User: The target is the bacterial acyl-coenzyme A thioesterase THEM4: MSMHLDFYADLTGTVYAEFITNPYLQGYKGILHGGVTCALLDSAMTHCLFNLQIEGVTGEMNIKFIKPVPINSKIILKAALEKKYDPLYIIKSELYIEEILYASASAKFMRT

The starting minibinder is: MSLRERLRERLEEEAEIAEEFGITHYEVDDFVDFFEALFERSGAKRAKFDFSADYPNGELTISIEFEFKN

Predicted complex (target, then binder):
């Protein structure tokens, strides 16, 4: 199982992780399960909040599927704080293969 | 009606239209488990869903908004 994500952050607070999509995670043949794509994007956003030391709950989420994510591919997850209106935090995440955007998400989190 | 049943019903309504435009590489069940888990984690009382597709470009957007008041 290769769903363990090791996130790292840059100086701006943007977080990154690498993940290799394996065949056990496919839904439609050759394509990463849509729910796994959602979970990866959500994990990146949640980790971004964690690095900001914010505890909160998801109030809203939008996920865009731009291109089918193939299995056996190295993806890069990226997430960053987009806007802050405490207690509201808007986080965005993105999924890339070879610098091409395949999926993205935006979520509104409420600090608790 | 359970959140899972409401999610499936809403997504199935849109999936038929998406298939007409060649968006066939995702199954409704792909998303239901994720959004159900997200709802449970949130502690919300209700959720609203929207499914939108850019059919010429083959892009899908799924949106969920949680309501916390009774």
């Amino acid at each position: 199982m290769s769903m363990h994500l090791d996130f790292y952050a840059d100086l701006t607070g943007t977080v990154y992780a690498e993940f290799i999509t394996n065949p056990y995670l496919q839904g439609y043949k050759g394509i990463l399960h849509g729910g796994v794509t959602c979970a990866l994007l959500d994990s990146a956003m949640t980790h971004c909040l964690f690095n900001l030391q914010i505890e909160g709950v998801t109030g809203e989420m939008n996920i865009k599927f731009i291109k089918p994510v193939p299995i056996n591919s190295k993806i890069i997850l990226k997430a960053a704080l987009e806007k802050k209106y405490d207690p509201l935090y808007i986080i965005k995440s993105e999924l890339y293969i070879e610098e091409i955007l395949y999926a993205s998400a935006s979520a509104k989190f409420m600090r608790t | 009606m359970s959140l899972r049943e409401r999610l499936r019903e809403r997504l199935e309504e849109e999936a038929e239209i998406a298939e007409e435009f060649g968006i066939t590489h995702y199954e409704v069940d792909d998303f239901v488990d994720f959004f159900e888990a997200l709802f449970e984690r949130s502690g919300a009382k209700r959720a609203k869903f929207d499914f939108s597709a850019d059919y010429p470009n083959g892009e899908l957007t799924i949106s969920i908004e949680f309501e916390f008041k009774n």

Where do they meet?

Advisor: The binder's second strand pairs with the target strand running from Gly59 to Phe65. Its second helix lies against that strand and the target helix spanning Gly34 to Asp42, beside a target loop carrying His33. All structures and binding effects here are computed rather than measured, and may be mistaken.

User: If the binder's loop mutant Tyr26Lys were built, would it beat the starting design?

Advisor: Most likely, yes: predicted binding improves. Tyr26 rests against target Gly34 and Phe65, whereas lysine makes no lasting contact. Binder Phe21 takes over both partners and reaches target Ile66, so the benefit may come from rearrangement. This mutant becomes the parent, the design that further mutations build on.

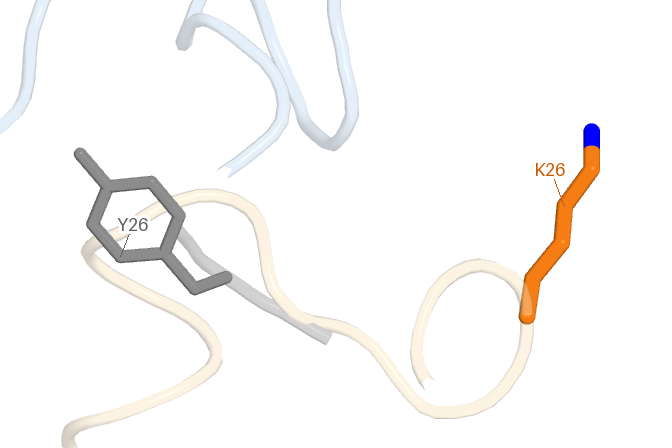
Tyr26Lys, with the old binder overlaid on the new pose, the old side chain gray and the new orange; target residues, blue elsewhere, are too distant to draw. These views use one predicted model apiece and draw its polar contacts as dashes; the text counts only contacts that most of the models share.

User: With Phe21Met, in the first helix, does the binder become less sticky?

Advisor: Yes, it is predicted to be less sticky. Methionine still touches target Phe65, Lys67 and Pro68, but loses Ile66 and the backbone hydrogen bond to Gly34. A rigid ring probably fills this patch better.

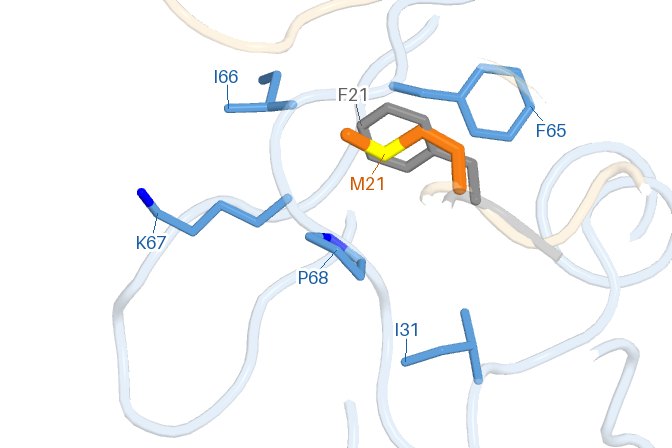
Phe21Met beside target Phe65, Ile66, Lys67 and Pro68.

User: Do Phe34Ser and Phe66Leu together impair binding?

Advisor: Yes, predicted binding is severely impaired. On the second helix, Phe34 covers target Cys38, Ala39, Asp42 and Met61; serine only grazes target Gly35. On the strand, Leu66 keeps the backbone bond to target Gly59 but loses the packing there and on Thr58. Either loss could be responsible.

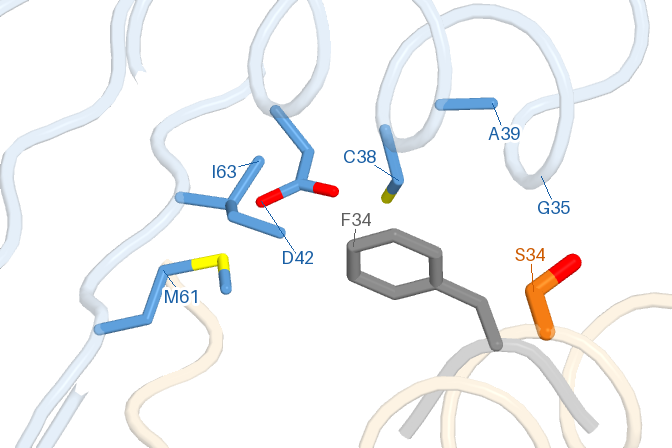
Phe34Ser with target Cys38, Ala39, Asp42 and Met61.

User: For Ile62Tyr, in the second strand, which way does binding move?

Advisor: Sharply downward, in the prediction. Tyrosine keeps the backbone bond to target Ile63 and adds contact with Phe65, but binder Phe21 and Ile23 lose target Gly34. The larger ring may displace its neighbours.

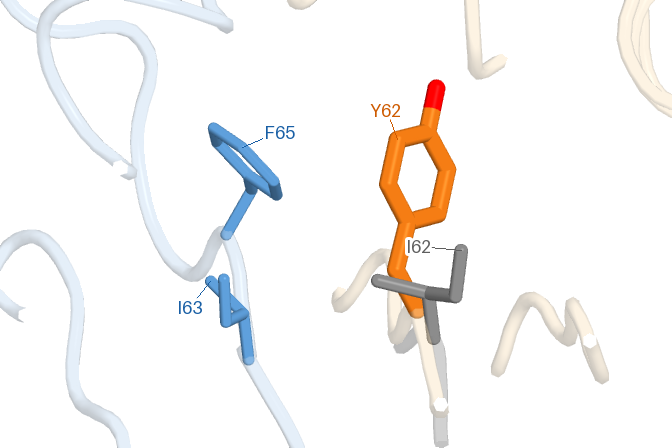
Ile62Tyr beside target Ile63 and Phe65.

User: Assess whether Asp30Ser with Ser42Ala, both in the second helix, damages binding.

Advisor: It doesn't; predicted binding improves. Asp30 only brushes target His33, while serine sits against it and forms a hydrogen bond, and binder Gly22 and Asp29 also gain bonds to it. Position 42 stays marginal to target Val57 and Thr58. Small, polar serine may suit the histidine, and alanine may steady the helix, but their effects aren't separated. Both enter the parent.

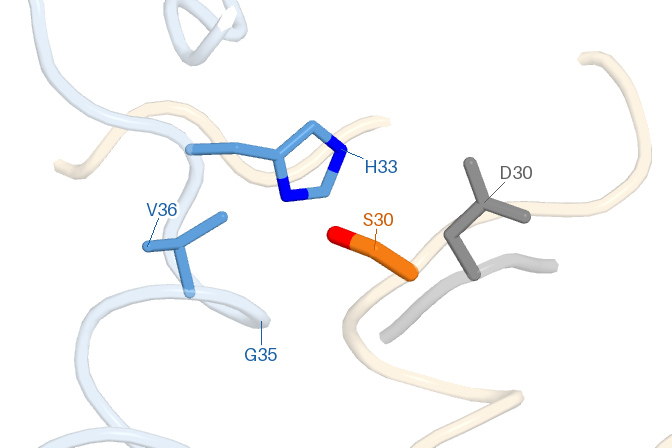
Asp30Ser with target His33, Gly35 and Val36.

User: Would a mutant carrying Glu19Gly and Glu27Asp beat this parent?

Advisor: Probably not; it is predicted to fall far short. Loop residue 27 gains hydrogen bonds to target His33 and Gly34, but binder Phe21 loses target Gly34 and Pro68. Glycine gives up a faint contact with target Tyr28 and may loosen the first helix.

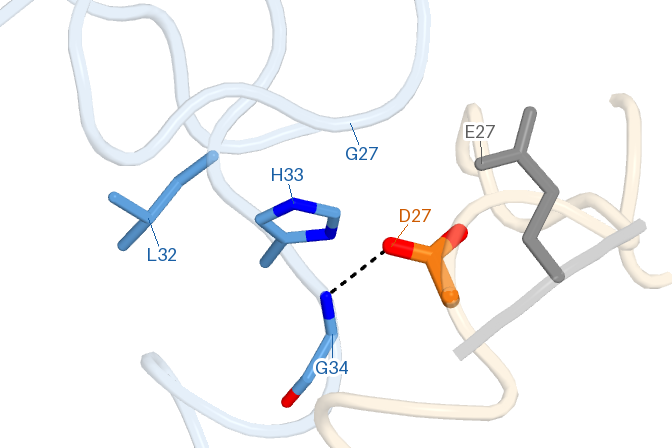
Glu27Asp near target His33 and Gly34, with the old binder overlaid on the new pose.

User: With Phe21Tyr and Phe35Tyr, is the binder less sticky?

Advisor: Yes, far less, as modelled. Tyr21 adds hydrogen bonds to the backbone of target Phe65 and Ile66, but position 35, on the second helix, loses target Cys38 and Ile63. A hydroxyl may be unwelcome in that nonpolar spot, though neither mutation is tested alone.

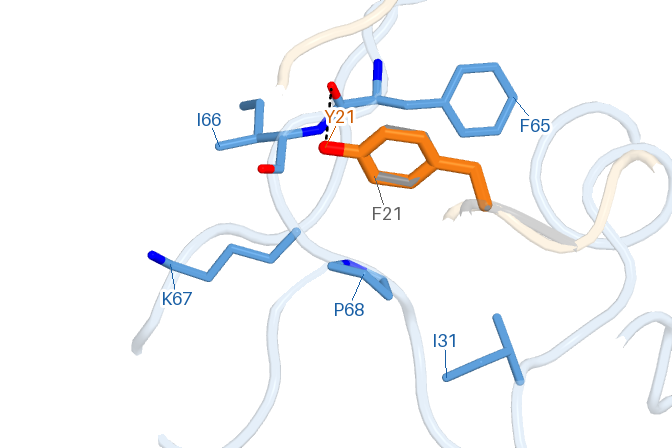
Phe21Tyr beside target Phe65, Ile66, Lys67 and Pro68.

User: Do Arg8Lys and Glu65Val impair binding?

Advisor: No; predicted binding is about the same, and the parent stays. Position 8, on the first helix, has no steady target contact either way. Val65 rests on target Glu60 and removes a like-charge pairing, but lost hydrogen bonds to target His33 may offset that relief.

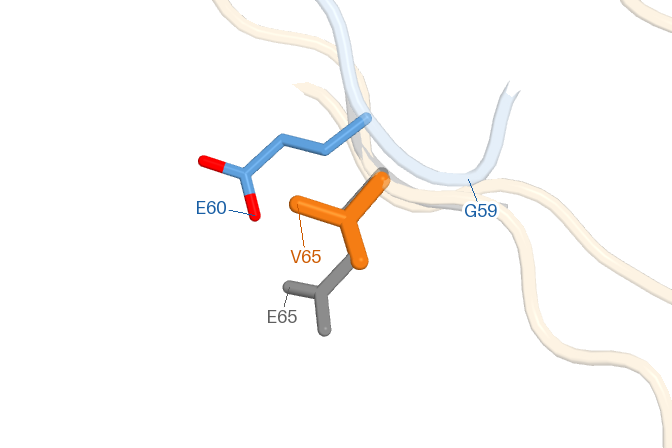
Glu65Val with target Gly59 and Glu60.

User: What is the direction of any change for Ile23Tyr with Phe31Leu?

Advisor: Downward: predicted binding deteriorates. Loop residue Ile23 lies against target Gly34 and Phe65, while tyrosine only skims the latter. On the second helix, Leu31 keeps target Phe65 but trades Cys38 for Gly34. Binder Phe21 and Gly22 lose their backbone bonds, suggesting that the original shapes help seat the loop.

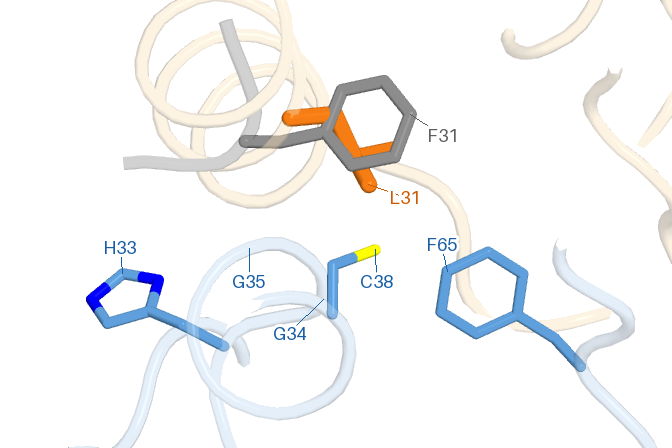
Phe31Leu with target Gly34, Cys38 and Phe65.

User: Assess whether the strand mutations Gly58Ser and Phe66Ala damage binding.

Advisor: They do; predicted binding suffers greatly. Position 58 remains at the fringe of target Phe65 and Ile66. Ala66 holds target Gly59 but no longer reaches Thr58, and bonds to target His33 disappear. The missing ring is a plausible cause, though not an isolated one.

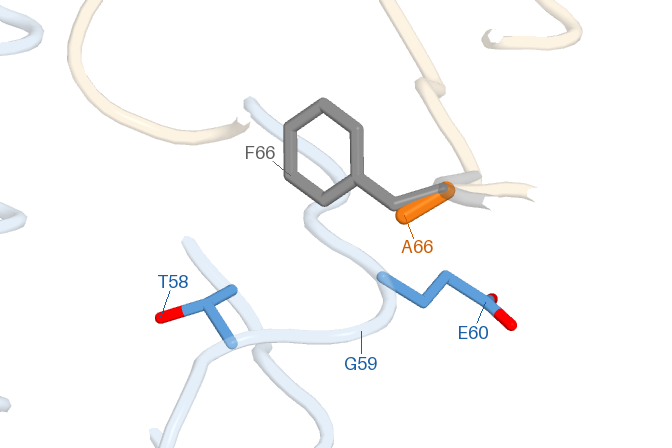
Phe66Ala with target Thr58, Gly59 and Glu60.

User: If built, would Leu38Ser with Glu59Leu outdo the parent?

Advisor: Probably not; it is expected to bind much more weakly. On the second helix, Leu38 covers target Thr58 and Met61, while serine scarcely reaches the methionine. On the strand, Leu59 keeps target Ile66 but cannot form glutamate's salt bridge with Lys64. Both losses may matter.

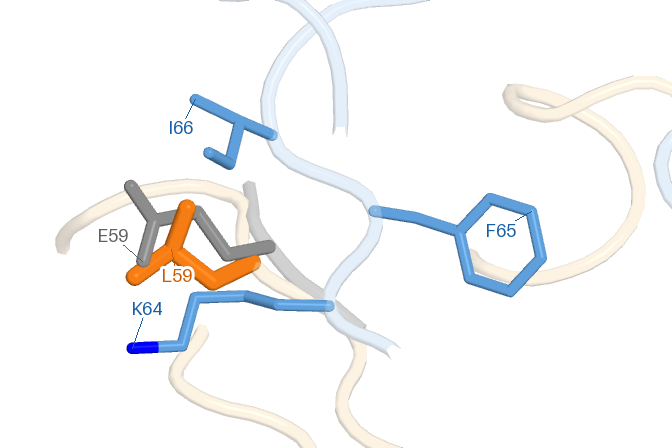
Glu59Leu with target Lys64, Phe65 and Ile66.

User: Does Glu27Asp alone make the binder less sticky?

Advisor: Yes, predicted binding weakens. Unlike glutamate, the shorter aspartate bonds to target His33, but binder Gly22 and Asp29 lose their bonds to it, and Glu59 loses its salt bridge. The new contact seems to displace more useful ones.

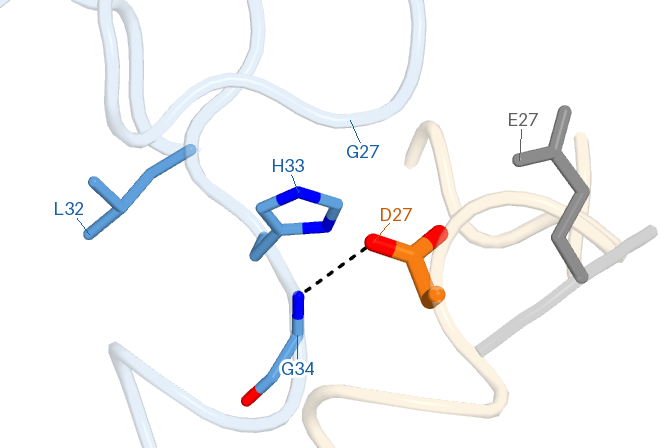
Glu27Asp near target Gly27, Leu32, His33 and Gly34, with the old binder overlaid on the new pose.

User: Do Glu19Leu and Asp29Phe impair binding?

Advisor: Yes, heavily, according to the prediction. Leu19 settles onto target Tyr28, and Phe29, in the loop, onto target Leu25, His33 and Val36. However, binder Gly22 and Ser30 lose their bonds to that histidine. Extra nonpolar contact apparently fails to replace the polar arrangement.

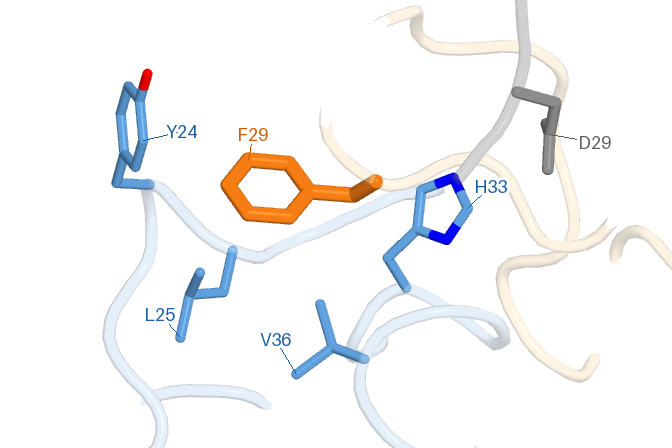
Asp29Phe near target Leu25, His33 and Val36, with the old binder overlaid on the new pose.

User: Which way does binding go with Asp29Glu and Leu38Ala?

Advisor: Downward, as computed. The longer Glu29 loses the hydrogen bond to target His33, while Ala38 leaves target Thr58 and hardly meets Met61. Side-chain length may matter at both positions.

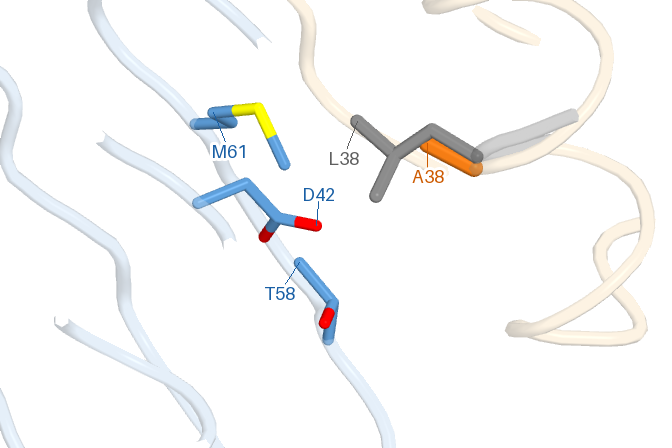
Leu38Ala with target Asp42, Thr58 and Met61.

User: Assess whether the loop mutation Asn57Asp damages binding.

Advisor: It does; predicted binding suffers. Neither residue has a steady target contact. Contacts with target His33 fall away elsewhere, but nothing at position 57 explains why.

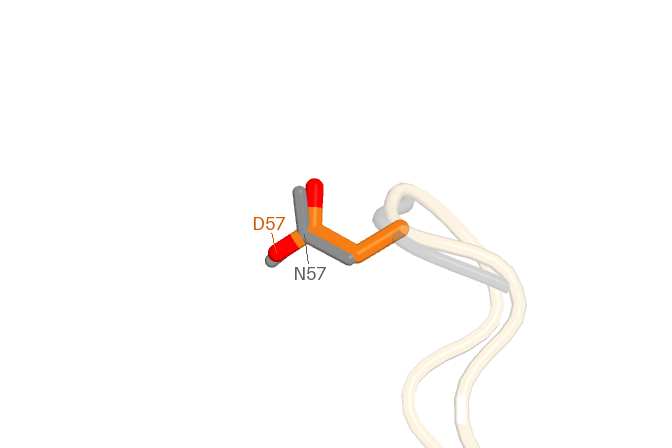
Asn57Asp, with no target residue near enough to draw.

User: Would a mutant with Phe21Ile and Phe34Asn beat the parent?

Advisor: Probably not; it is predicted to fall far behind. It removes the rings covering target Phe65 to Pro68 and the patch around target Cys38 and Met61. No reliable bound arrangement emerges, so the new contacts can't be described.

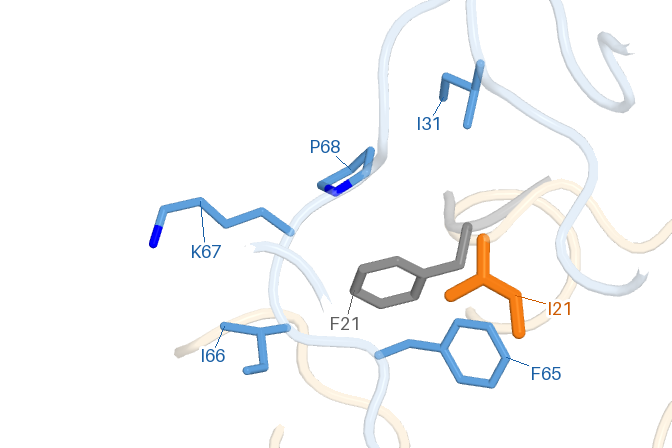
Phe21Ile with target Phe65, Ile66, Lys67 and Pro68.

User: With Leu60Gln, in the second strand, does the binder lose stickiness?

Advisor: Yes, a large loss is predicted. Leucine lies against target Phe65 and pairs with its backbone; glutamine only brushes it. Binder Ile62 takes up that backbone pairing, suggesting that the strand slips without its nonpolar anchor.

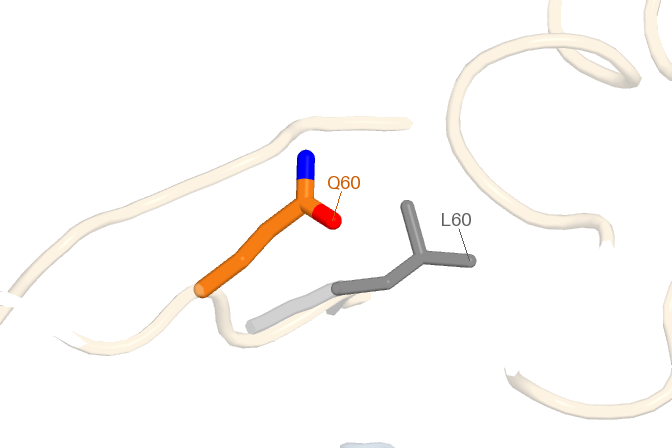
Leu60Gln, with the old binder overlaid on the new pose and no target residue near enough to draw.

User: Do Gly22Asp and Leu38Trp impair binding?

Advisor: Yes, modelled binding drops steeply. In the loop, Asp22 adds contacts with target Gly27 and Tyr28, while Trp38 keeps target Met61 but loses Thr58. Binder Phe31 and Phe34 lose target Phe65 and Met61 respectively, so the added bulk may disturb the central packing.

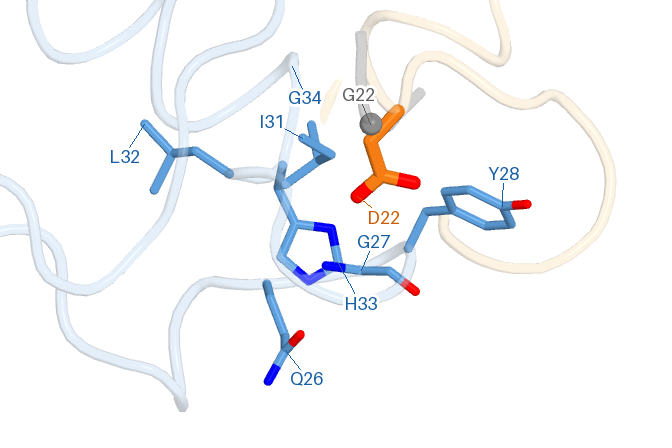
Gly22Asp with target Gly27, Tyr28, His33 and Gly34.

User: Which design is best overall?

Advisor: The one carrying Tyr26Lys, Asp30Ser and Ser42Ala, which has a confidently modelled interface and is predicted to bind far better than the start: MSLRERLRERLEEEAEIAEEFGITHKEVDSFVDFFEALFERAGAKRAKFDFSADYPNGELTISIEFEFKN

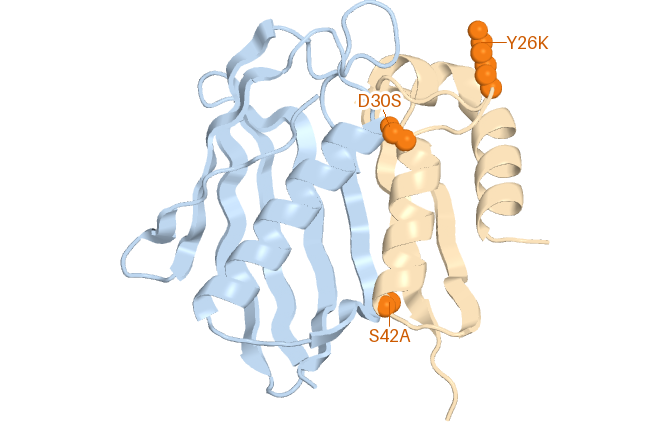
The final complex, with the target pale blue, the binder pale orange and the mutated side chains as orange spheres.

User: What does this target want from a binder?

Advisor: The predictions favor a paired strand beside a closely fitted nonpolar face. Binder Leu60, Ile62, Ile64 and Phe66 supply the backbone pairing. Binder Phe31, Phe34, Phe35 and Leu38 cover the surface around target Cys38, Met61 and Ile63, while binder Phe21 and Ile23 span target Gly34 and Phe65.

At the edges, they favor small or polar binder residues, Gly22, Asp29 and Ser30, around target His33. The best design also has salt bridges from binder Arg41 to target Asp42 and from binder Glu59 to target Lys64, though neither is tested alone.

They disfavor shrinking the nonpolar anchors, making them polar, or putting larger rings at binder positions 23, 38 and 62, although much of that evidence comes from paired mutations. They also argue against adding contacts near target His33 at the expense of the hydrogen bonds already there.